Tuning a minibinder against a dephospho-CoA kinase

A negatively charged aspartate sits on a helix of this target, right beside a greasy stretch of isoleucine and valine. The protein is a dephospho-CoA kinase from an unclassified Candidatus Heimdallarchaeota, and the sequence may cover just one domain. Its partner is a 65-residue minibinder. All structures here are models, and every effect on binding is predicted from them rather than measured.

Target sequence: MIGLKRGKVQLKQYNPKWEELFKYESRLISSAISNLLVDIQHIGSTAIPNIVAKPIIDIAGAINSLENIDKIIVPLYGIGYTYRGEQGIPGRHLFVKGGEGYRTHHFHIMQKDHYEWKKHILFREYMREHPQEAKQYSELKQKLFIKYGNDREKYTDSKSDFIENIIEKAKQKYQSYSL

Starting binder: QYYRASRRQIQRFQRILERNADAGRITPEQAAEMFKEYLRANGYYDYYYDYIIDDFFYYLRYRRR

Folding the sequences together gives this model.
């Protein structure tokens, strides 16, 4: 099952049904805004097998022009998404679903050349190919949940060094194929 | 982190909501709810801002008469 009460940190074991829930949701989003959408991807920890994750499906969508944000807000509202703005990441627009007090999905809209798009894809691909490092990340999250479970900001900040290290490894690994 | 939307960003979102309400794609009530959620997400979560939301709802409702 998916869904997390707002303000809570809760970790669930990987559930293969999360991929099915992503596929279902991606069809809803595509039906609502298909003429504007260039790509749609399952991202975040629910997209990585065998690690713990908050039970929220993170989705990234690519659009070809940010001026199209005005055209997607109401269609996405029609399928349960509330627009949250850029939330401090210029060019990345956040939509959330799950009703008041709950979250089931985060939908991140950006242009495909946005730095967050590449970071999300690199992180996911690297972790899918490196189960031992995925396990290390899963263990780190569990440790941090015990330590900072009541401080979502500190929990999130404490993961950032690990995530950036993975992204740097992914850049080097996948850069080697261009030689 | 403590992110706060600028006046320009708020006004842009209000214009988006106004255009969609004028076109009948959302009701004034839906627009006000969407605006409330946007303000709450972007640093304006104090009850003090309820007047801003109510003013926007009133504006949408009466200008369509």
């Amino acid at each position: 099952m998916i869904g997390l009460k707002r303000g809570k940190v809760q970790l669930k074991q990987y559930n293969p049904k999360w991929e099915e829930l992503f596929k279902y949701e991606s069809r809803l989003i595509s039906s609502a805004i298909s003429n504007l959408l260039v790509d749609i991807q399952h991202i975040g920890s629910t997209a990585i097998p065998n690690i713990v994750a908050k039970p929220i499906i993170d989705i990234a969508g690519a659009i070809n022009s940010l001026e199209n944000i005005d055209k997607i807000i109401v269609p996405l509202y029609g399928i349960g998404y509330t627009y949250r703005g850029e939330q401090g990441i210029p060019g990345r627009h956040l939509f959330v679903k799950g009703g008041e007090g709950y979250r089931t999905h985060h939908f991140h809209i950006m242009q495909k050349d946005h730095y967050e798009w590449k970071k999300h894809i690199l992180f996911r691909e690297y972790m899918r190919e490196h189960p031992q490092e995925a396990k290390q990340y899963s263990e780190l999250k569990q440790k941090l949940f015990i330590k900072y479970g009541n401080d979502r900001e500190k929990y999130t900040d404490s993961k950032s060094d690990f995530i950036e290290n993975i992204i740097e490894k992914a850049k080097q690994k996948y850069q080697s194929y261009s030689l | 982190q403590y992110y706060r939307a600028s006046r320009r960003q708020i006004q842009r979102f209000q214009r988006i909501l106004e255009r969609n309400a004028d076109a009948g794609r959302i009701t004034p009530e839906q627009a006000a709810e969407m605006f409330k959620e946007y303000l709450r997400a972007n640093g304006y979560y104090d009850y003090y801002y309820d007047y801003i939301i109510d003013d926007f709802f009133y504006y949408l409702r009466y200008r369509r008469r």

The aspartate is target D70, and its helix continues through I73, V74 and Y77. Nearby lie a strand (T82 to G85) and a loop (E86 to G88). Broadly, the binder's first helix faces the target helix, while its second reaches across to the strand. Every swap is made in the binder, and each candidate is built on the running best and compared with it.

1. Problem: What do N20D in the first helix and Y38L in the second do?

Solution: The modelled interaction gets much weaker, and no reliable pose emerges. Binder N20 originally rests against target V74, and Y38 against target Y83 and R84. A charge beside valine or the loss of a broad ring could each be responsible.

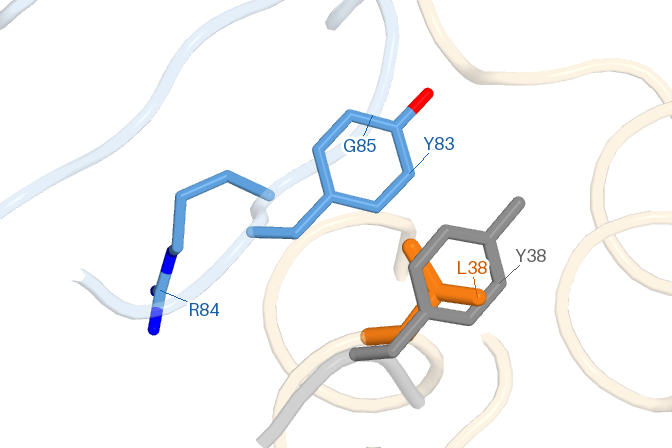
Y38L near target Y83, R84 and G85, overlaid on the earlier pose, with the old side chain gray, the new one orange and target residues blue. In every panel, a dashed line is a polar contact in that particular model; the discussion ignores those that don't recur across predictions.

2. Problem: How does the binder fare with E18D, R25N, A41G and D46G?

Solution: The calculation favors this candidate, which becomes the running best. Glycine at 41 gives up alanine's packing against target R84 but keeps the backbone hydrogen bond to target Q87. Position 25 still only grazes target V74, and 18 and 46 make no lasting contact. The contacts don't explain the gain.

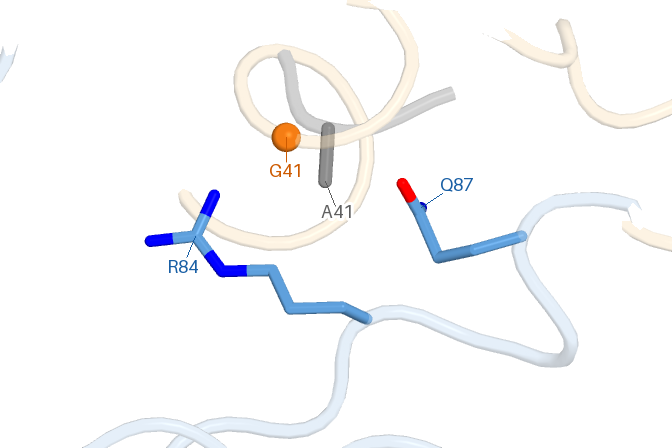
A41G beside target R84 and Q87.

3. Problem: What follows from Q9R and I16L, both in the first helix?

Solution: The pair is predicted to be harmful. Arginine turns a hydrogen bond with target E86 into a salt bridge, and leucine still packs against target D70 and I73. However, binder R19 loses its salt bridge to D70, which may outweigh the new one.

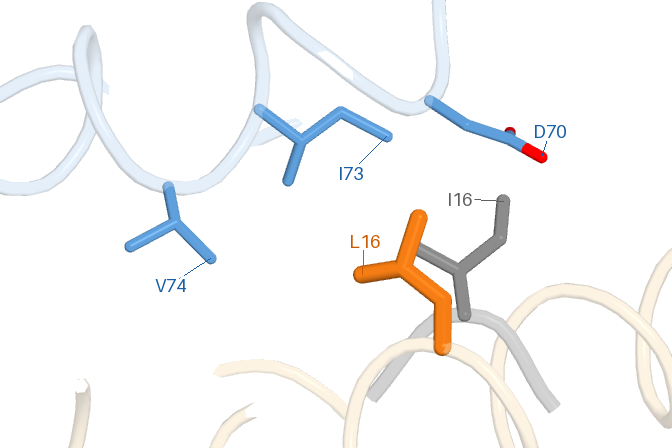
I16L with target D70, I73 and V74.

4. Problem: How do I16V, N20A, N25T and N42D work together?

Solution: The modelled interaction gets weaker. The shorter valine no longer reaches target I73, alanine only brushes target V74, and position 25 stays marginal. Aspartate at 42 keeps the hydrogen bond to target Q87 but loses the one to R84's backbone, plausibly because it lacks asparagine's donor group.

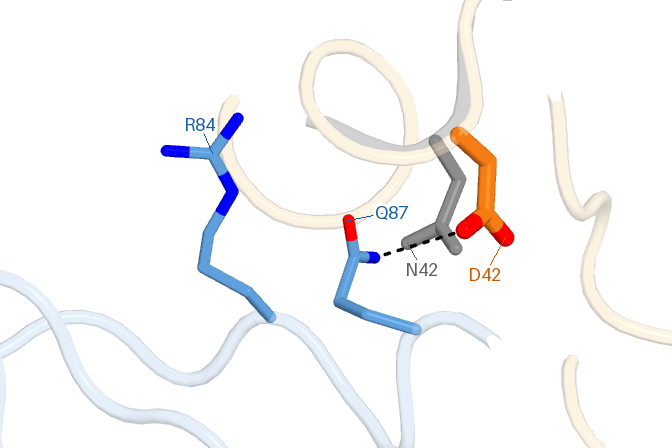
N42D next to target R84 and Q87.

5. Problem: What happens with F13R and R19E?

Solution: The calculation strongly disfavors them and finds no trustworthy pose. Binder F13 normally lies against target I73 and Y83, a greasy spot ill suited to a charge. R19E puts an acid where a base paired with target D70. Either could be costly.

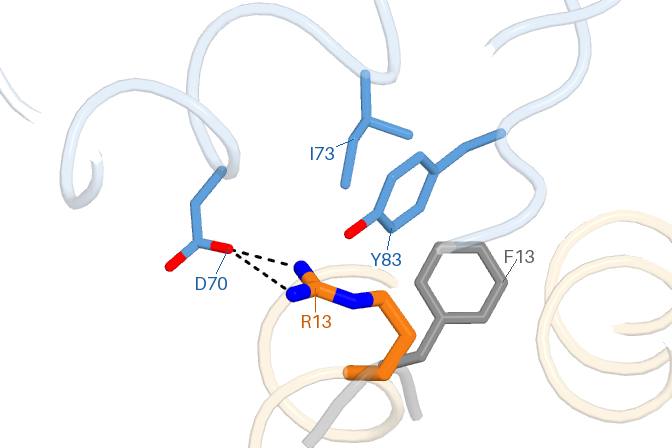
F13R among target D70, I73 and Y83.

6. Problem: What is the effect of I16H with R40Q?

Solution: Predicted binding weakens. Histidine keeps the packing against target D70 and I73 and adds a hydrogen bond to D70's backbone, while the new glutamine just skims target R84. Perhaps a polar ring suits this spot less than isoleucine does, though the contacts show no loss.

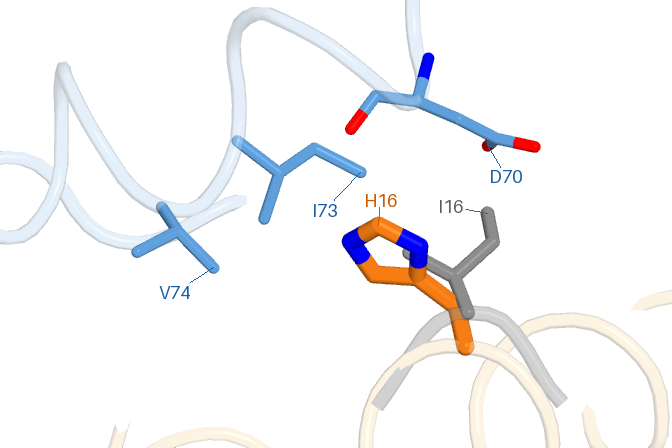
I16H alongside target D70, I73 and V74.

7. Problem: Where do R19Y and Y38R take the design?

Solution: To a much weaker modelled interaction. Tyrosine at 19 forfeits the salt bridge to target D70. Arginine at 38 still lies against target Y83 and R84, but brings a positive charge near another. Binder M34 gains target V74, yet I16 slips off target I73, G41 loses its hydrogen bond to target Q87, and N42 loses its bond to R84's backbone.

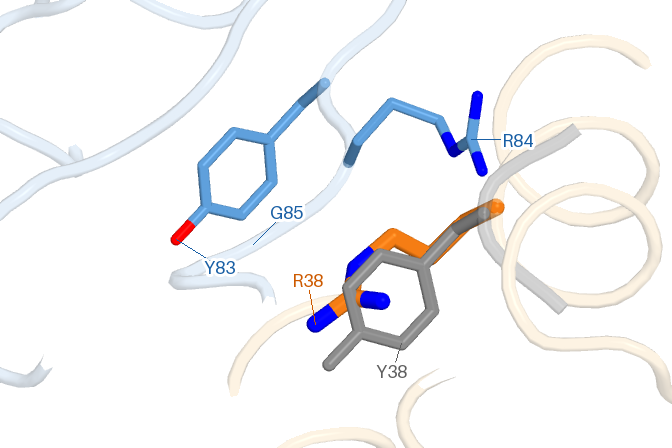
Y38R with target Y83, R84 and G85.

8. Problem: What comes of Q9E and E33Q?

Solution: They are predicted to be helpful, and this candidate becomes the running best. Locally that is surprising: E9 trades a hydrogen bond for a like charge near target E86, and Q33 only grazes target Y77.

The gain may come from elsewhere. Binder N20 now hydrogen-bonds to target D70's backbone, M34 packs against target V74, and E37 hydrogen-bonds to target Y77. Meanwhile, binder Q30 leaves Y77 and G41 drops its bond to target Q87.

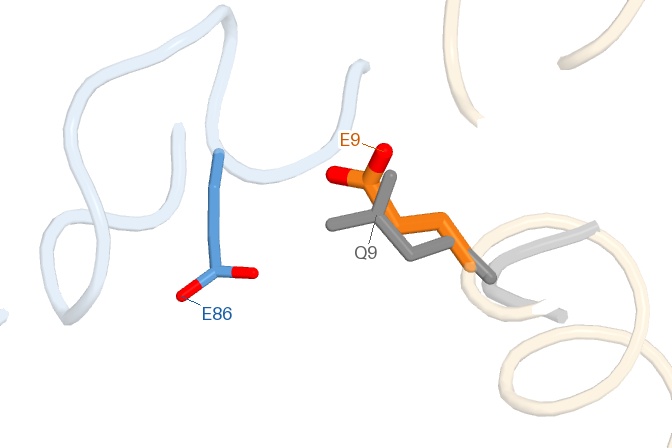
Q9E beside target E86.

9. Problem: How does the design respond to Y2E, E9H, N20V and E37Q?

Solution: The modelled interaction gets far weaker. Valine cannot donate asparagine's side-chain hydrogen bond to target D70, and it leaves V74. Glutamine at 37 keeps target T82 but loses Y77. Positions 2 and 9 make no stable contact, while binder Y3 leaves the target loop and F13 leaves target I73. Removing the like charge at 9 does not rescue this set.

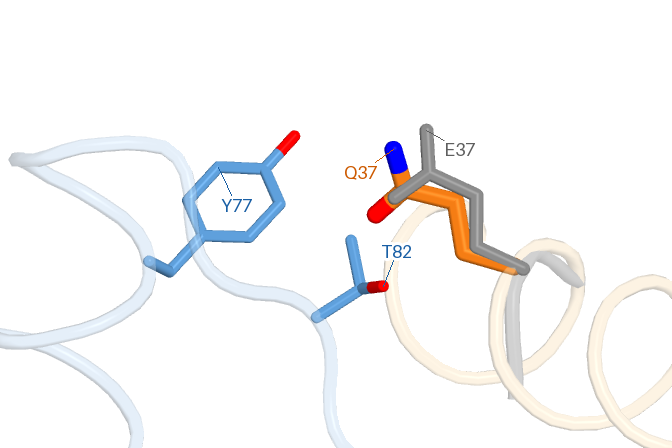
E37Q near target Y77 and T82.

10. Problem: What about E9M, R12W, R19D and I26T?

Solution: This set is heavily disfavored by the calculation, with no dependable pose. R19D replaces target D70's salt-bridge partner with a like charge, and I26T makes a contact with target V74 more polar. Both are plausible causes, as is bulky tryptophan at 12, where arginine only brushed the target.

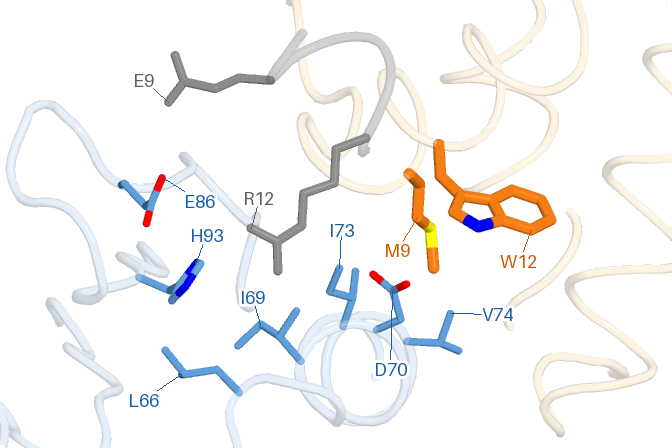
R12W and E9M with target residues including L66, I69, E86 and H93.

11. Problem: What do Y2W, R12N, I16R and R19N bring?

Solution: A weaker modelled interaction, despite new contacts. Tryptophan packs against target R152. Arginine at 16 lies along target I69, D70 and I73 and takes over the D70 salt bridge, leaving N19 with a hydrogen bond there and N12 with no steady partner. The bridge may work better from position 19.

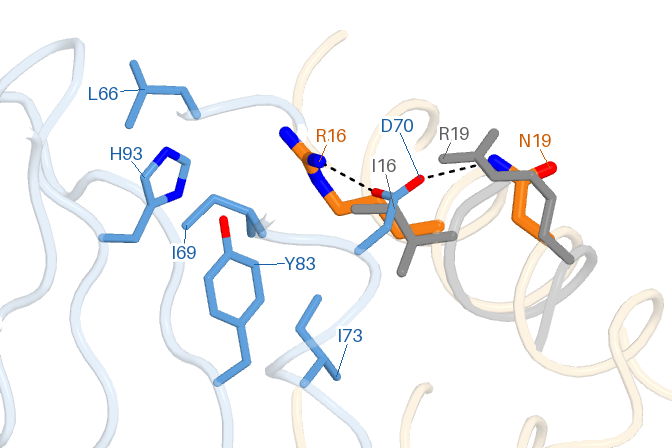
I16R and R19N with target residues including I69, D70 and I73.

12. Problem: How do Q1E, Y2K, R12F and I16W play out?

Solution: They are predicted to be very harmful. K2 bonds to target E153's backbone and pairs with D157, but E1 sits near both acids, and F12 finds no partner. Tryptophan at 16 packs against target D70 and I73 and hydrogen-bonds to D70. Its bulk may crowd its neighbors, since binder R19 and N20 lose their bonds to D70 and F13 loses I73.

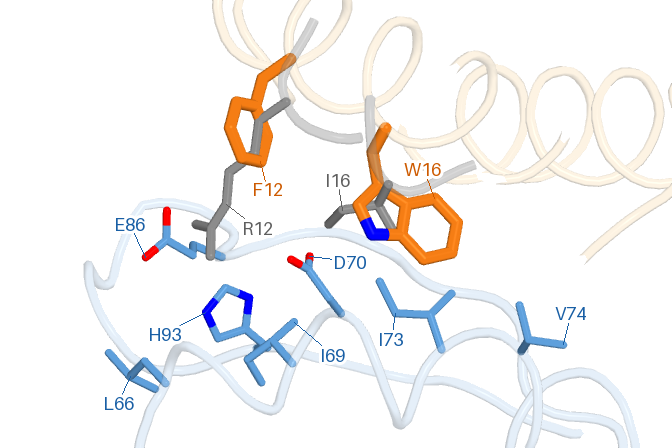
I16W and R12F with target residues including L66, D70, I73 and V74.

13. Problem: What changes with Y3N, F13M, E37I and N42T?

Solution: Predicted binding falls sharply. Methionine preserves phenylalanine's contacts, but N3 loses target Q87, I37 loses target Y77, and T42 no longer hydrogen-bonds to target R84 or Q87. Binder R12 picks up target D70 as R19 and N20 lose their bonds to it. Lost polar anchors are a likely cause.

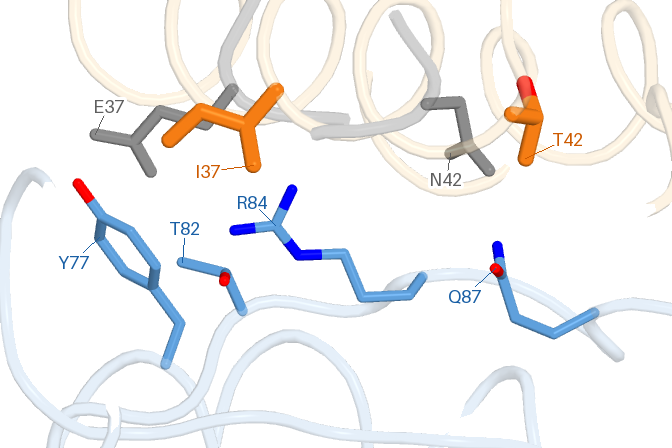
E37I and N42T with target Y77, T82, R84 and Q87.

14. Problem: What results from G43S in a loop, plus Y48E, I53V and R61A in the third helix?

Solution: The calculation strongly disfavors them. None holds a target contact before or after, so the effect is presumably indirect, perhaps through the binder's fold. Binder N20 loses its bond to target D70, M34 leaves target V74, and E37's hydrogen bond moves from target Y77 to T82.

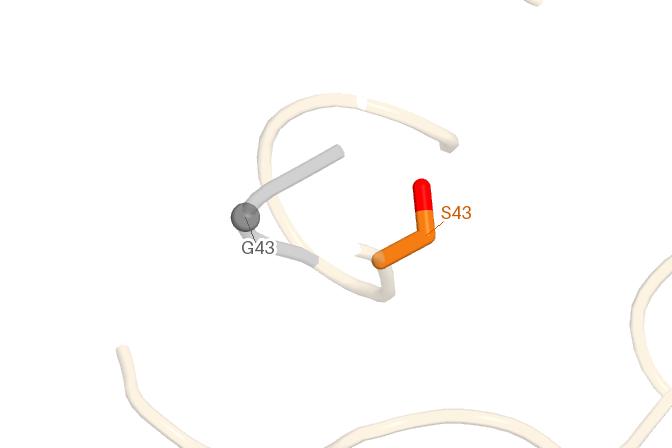
G43S, with the old binder overlaid on the new pose and no target residue near enough to draw.

15. Problem: How does a candidate with Q1T, Y3Q, E9D and R19P do?

Solution: Its modelled interaction is much weaker, with no credible pose. Proline removes the salt-bridge partner of target D70 and tends to break helices. Y3Q also removes the ring lying against target Q87 and G88, so the cause is not isolated.

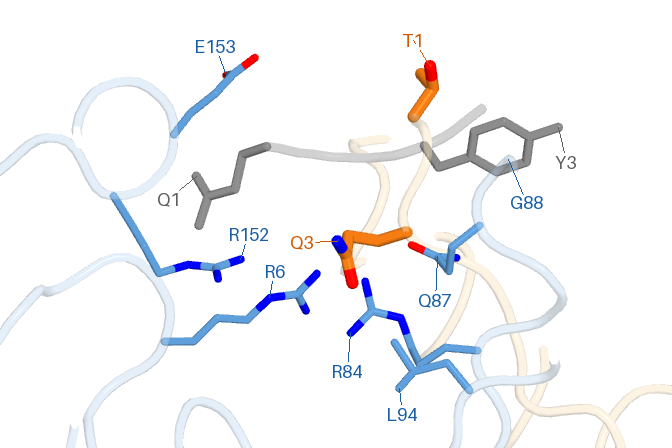
Q1T and Y3Q overlaid on the earlier pose, with target residues including Q87, G88, R152 and E153.

16. Problem: What is the outcome of Q1Y, N20L, M34R and G41D?

Solution: The set is predicted to be severely harmful, and no convincing pose forms. Leucine lacks the amide that bonds to target D70, and arginine puts a charge where methionine covered target V74 and Y77. Aspartate may crowd position 41, where glycine's backbone hydrogen-bonds to target R6 and R84.

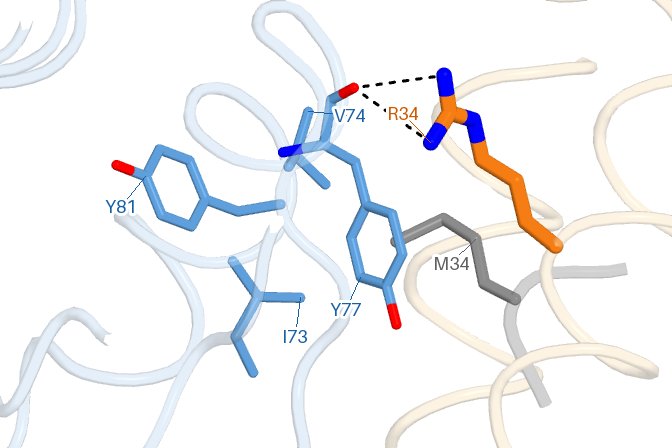
M34R among target I73, V74, Y77 and Y81.

17. Problem: What do I26Y and E37L do?

Solution: They greatly weaken the modelled interaction. Tyrosine still packs against target V74, and leucine against T82, but the contact with target Y77 disappears, as it did with glutamine and isoleucine at 37. Binder I16 also leaves target I73, and N20 loses its bond to target D70.

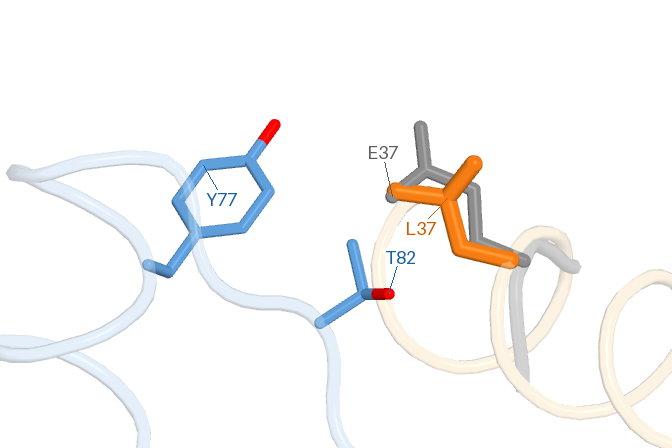
E37L near target Y77 and T82.

The best design overall is candidate 8, which carries E18D, R25N, A41G, D46G, Q9E and E33Q. The calculation favors it over the start and is confident in its interface.

Final binder: QYYRASRREIQRFQRILDRNADAGNITPEQAAQMFKEYLRGNGYYGYYYDYIIDDFFYYLRYRRR

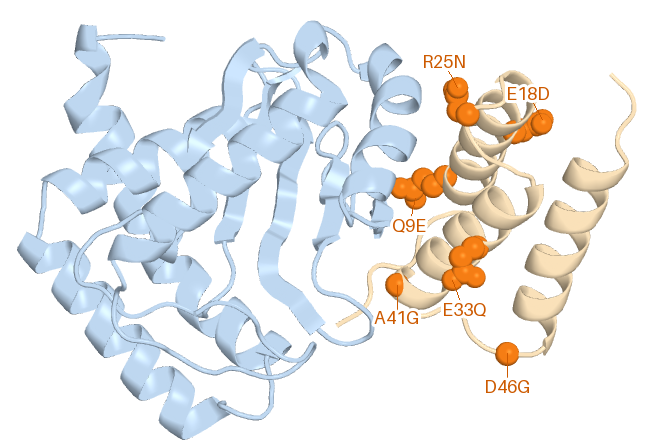
The final complex, with the target pale blue, the binder pale orange and side chains that differ from the start as orange spheres.

So what does this target want? Because the swaps came in groups, the answer rests on patterns. Around target D70, the predictions favor arginine at binder position 19 for a salt bridge and asparagine at 20 for a hydrogen bond to the backbone. Over target I73, V74, Y77 and Y83, they favor nonpolar side chains: F13, I16, I26 and M34. Toward target Y77 and the strand and loop beyond, they favor glutamate at 37, tyrosine at 38 and 3, tiny glycine at 41 and asparagine's amide at 42.

They disfavor candidates that put acids at 19, add charges over the greasy patch, reshape position 16 or strip the polar groups from 20, 37 and 42. Even swaps away from the interface can be predicted to be costly, and a new contact deserves caution when existing ones vanish alongside it.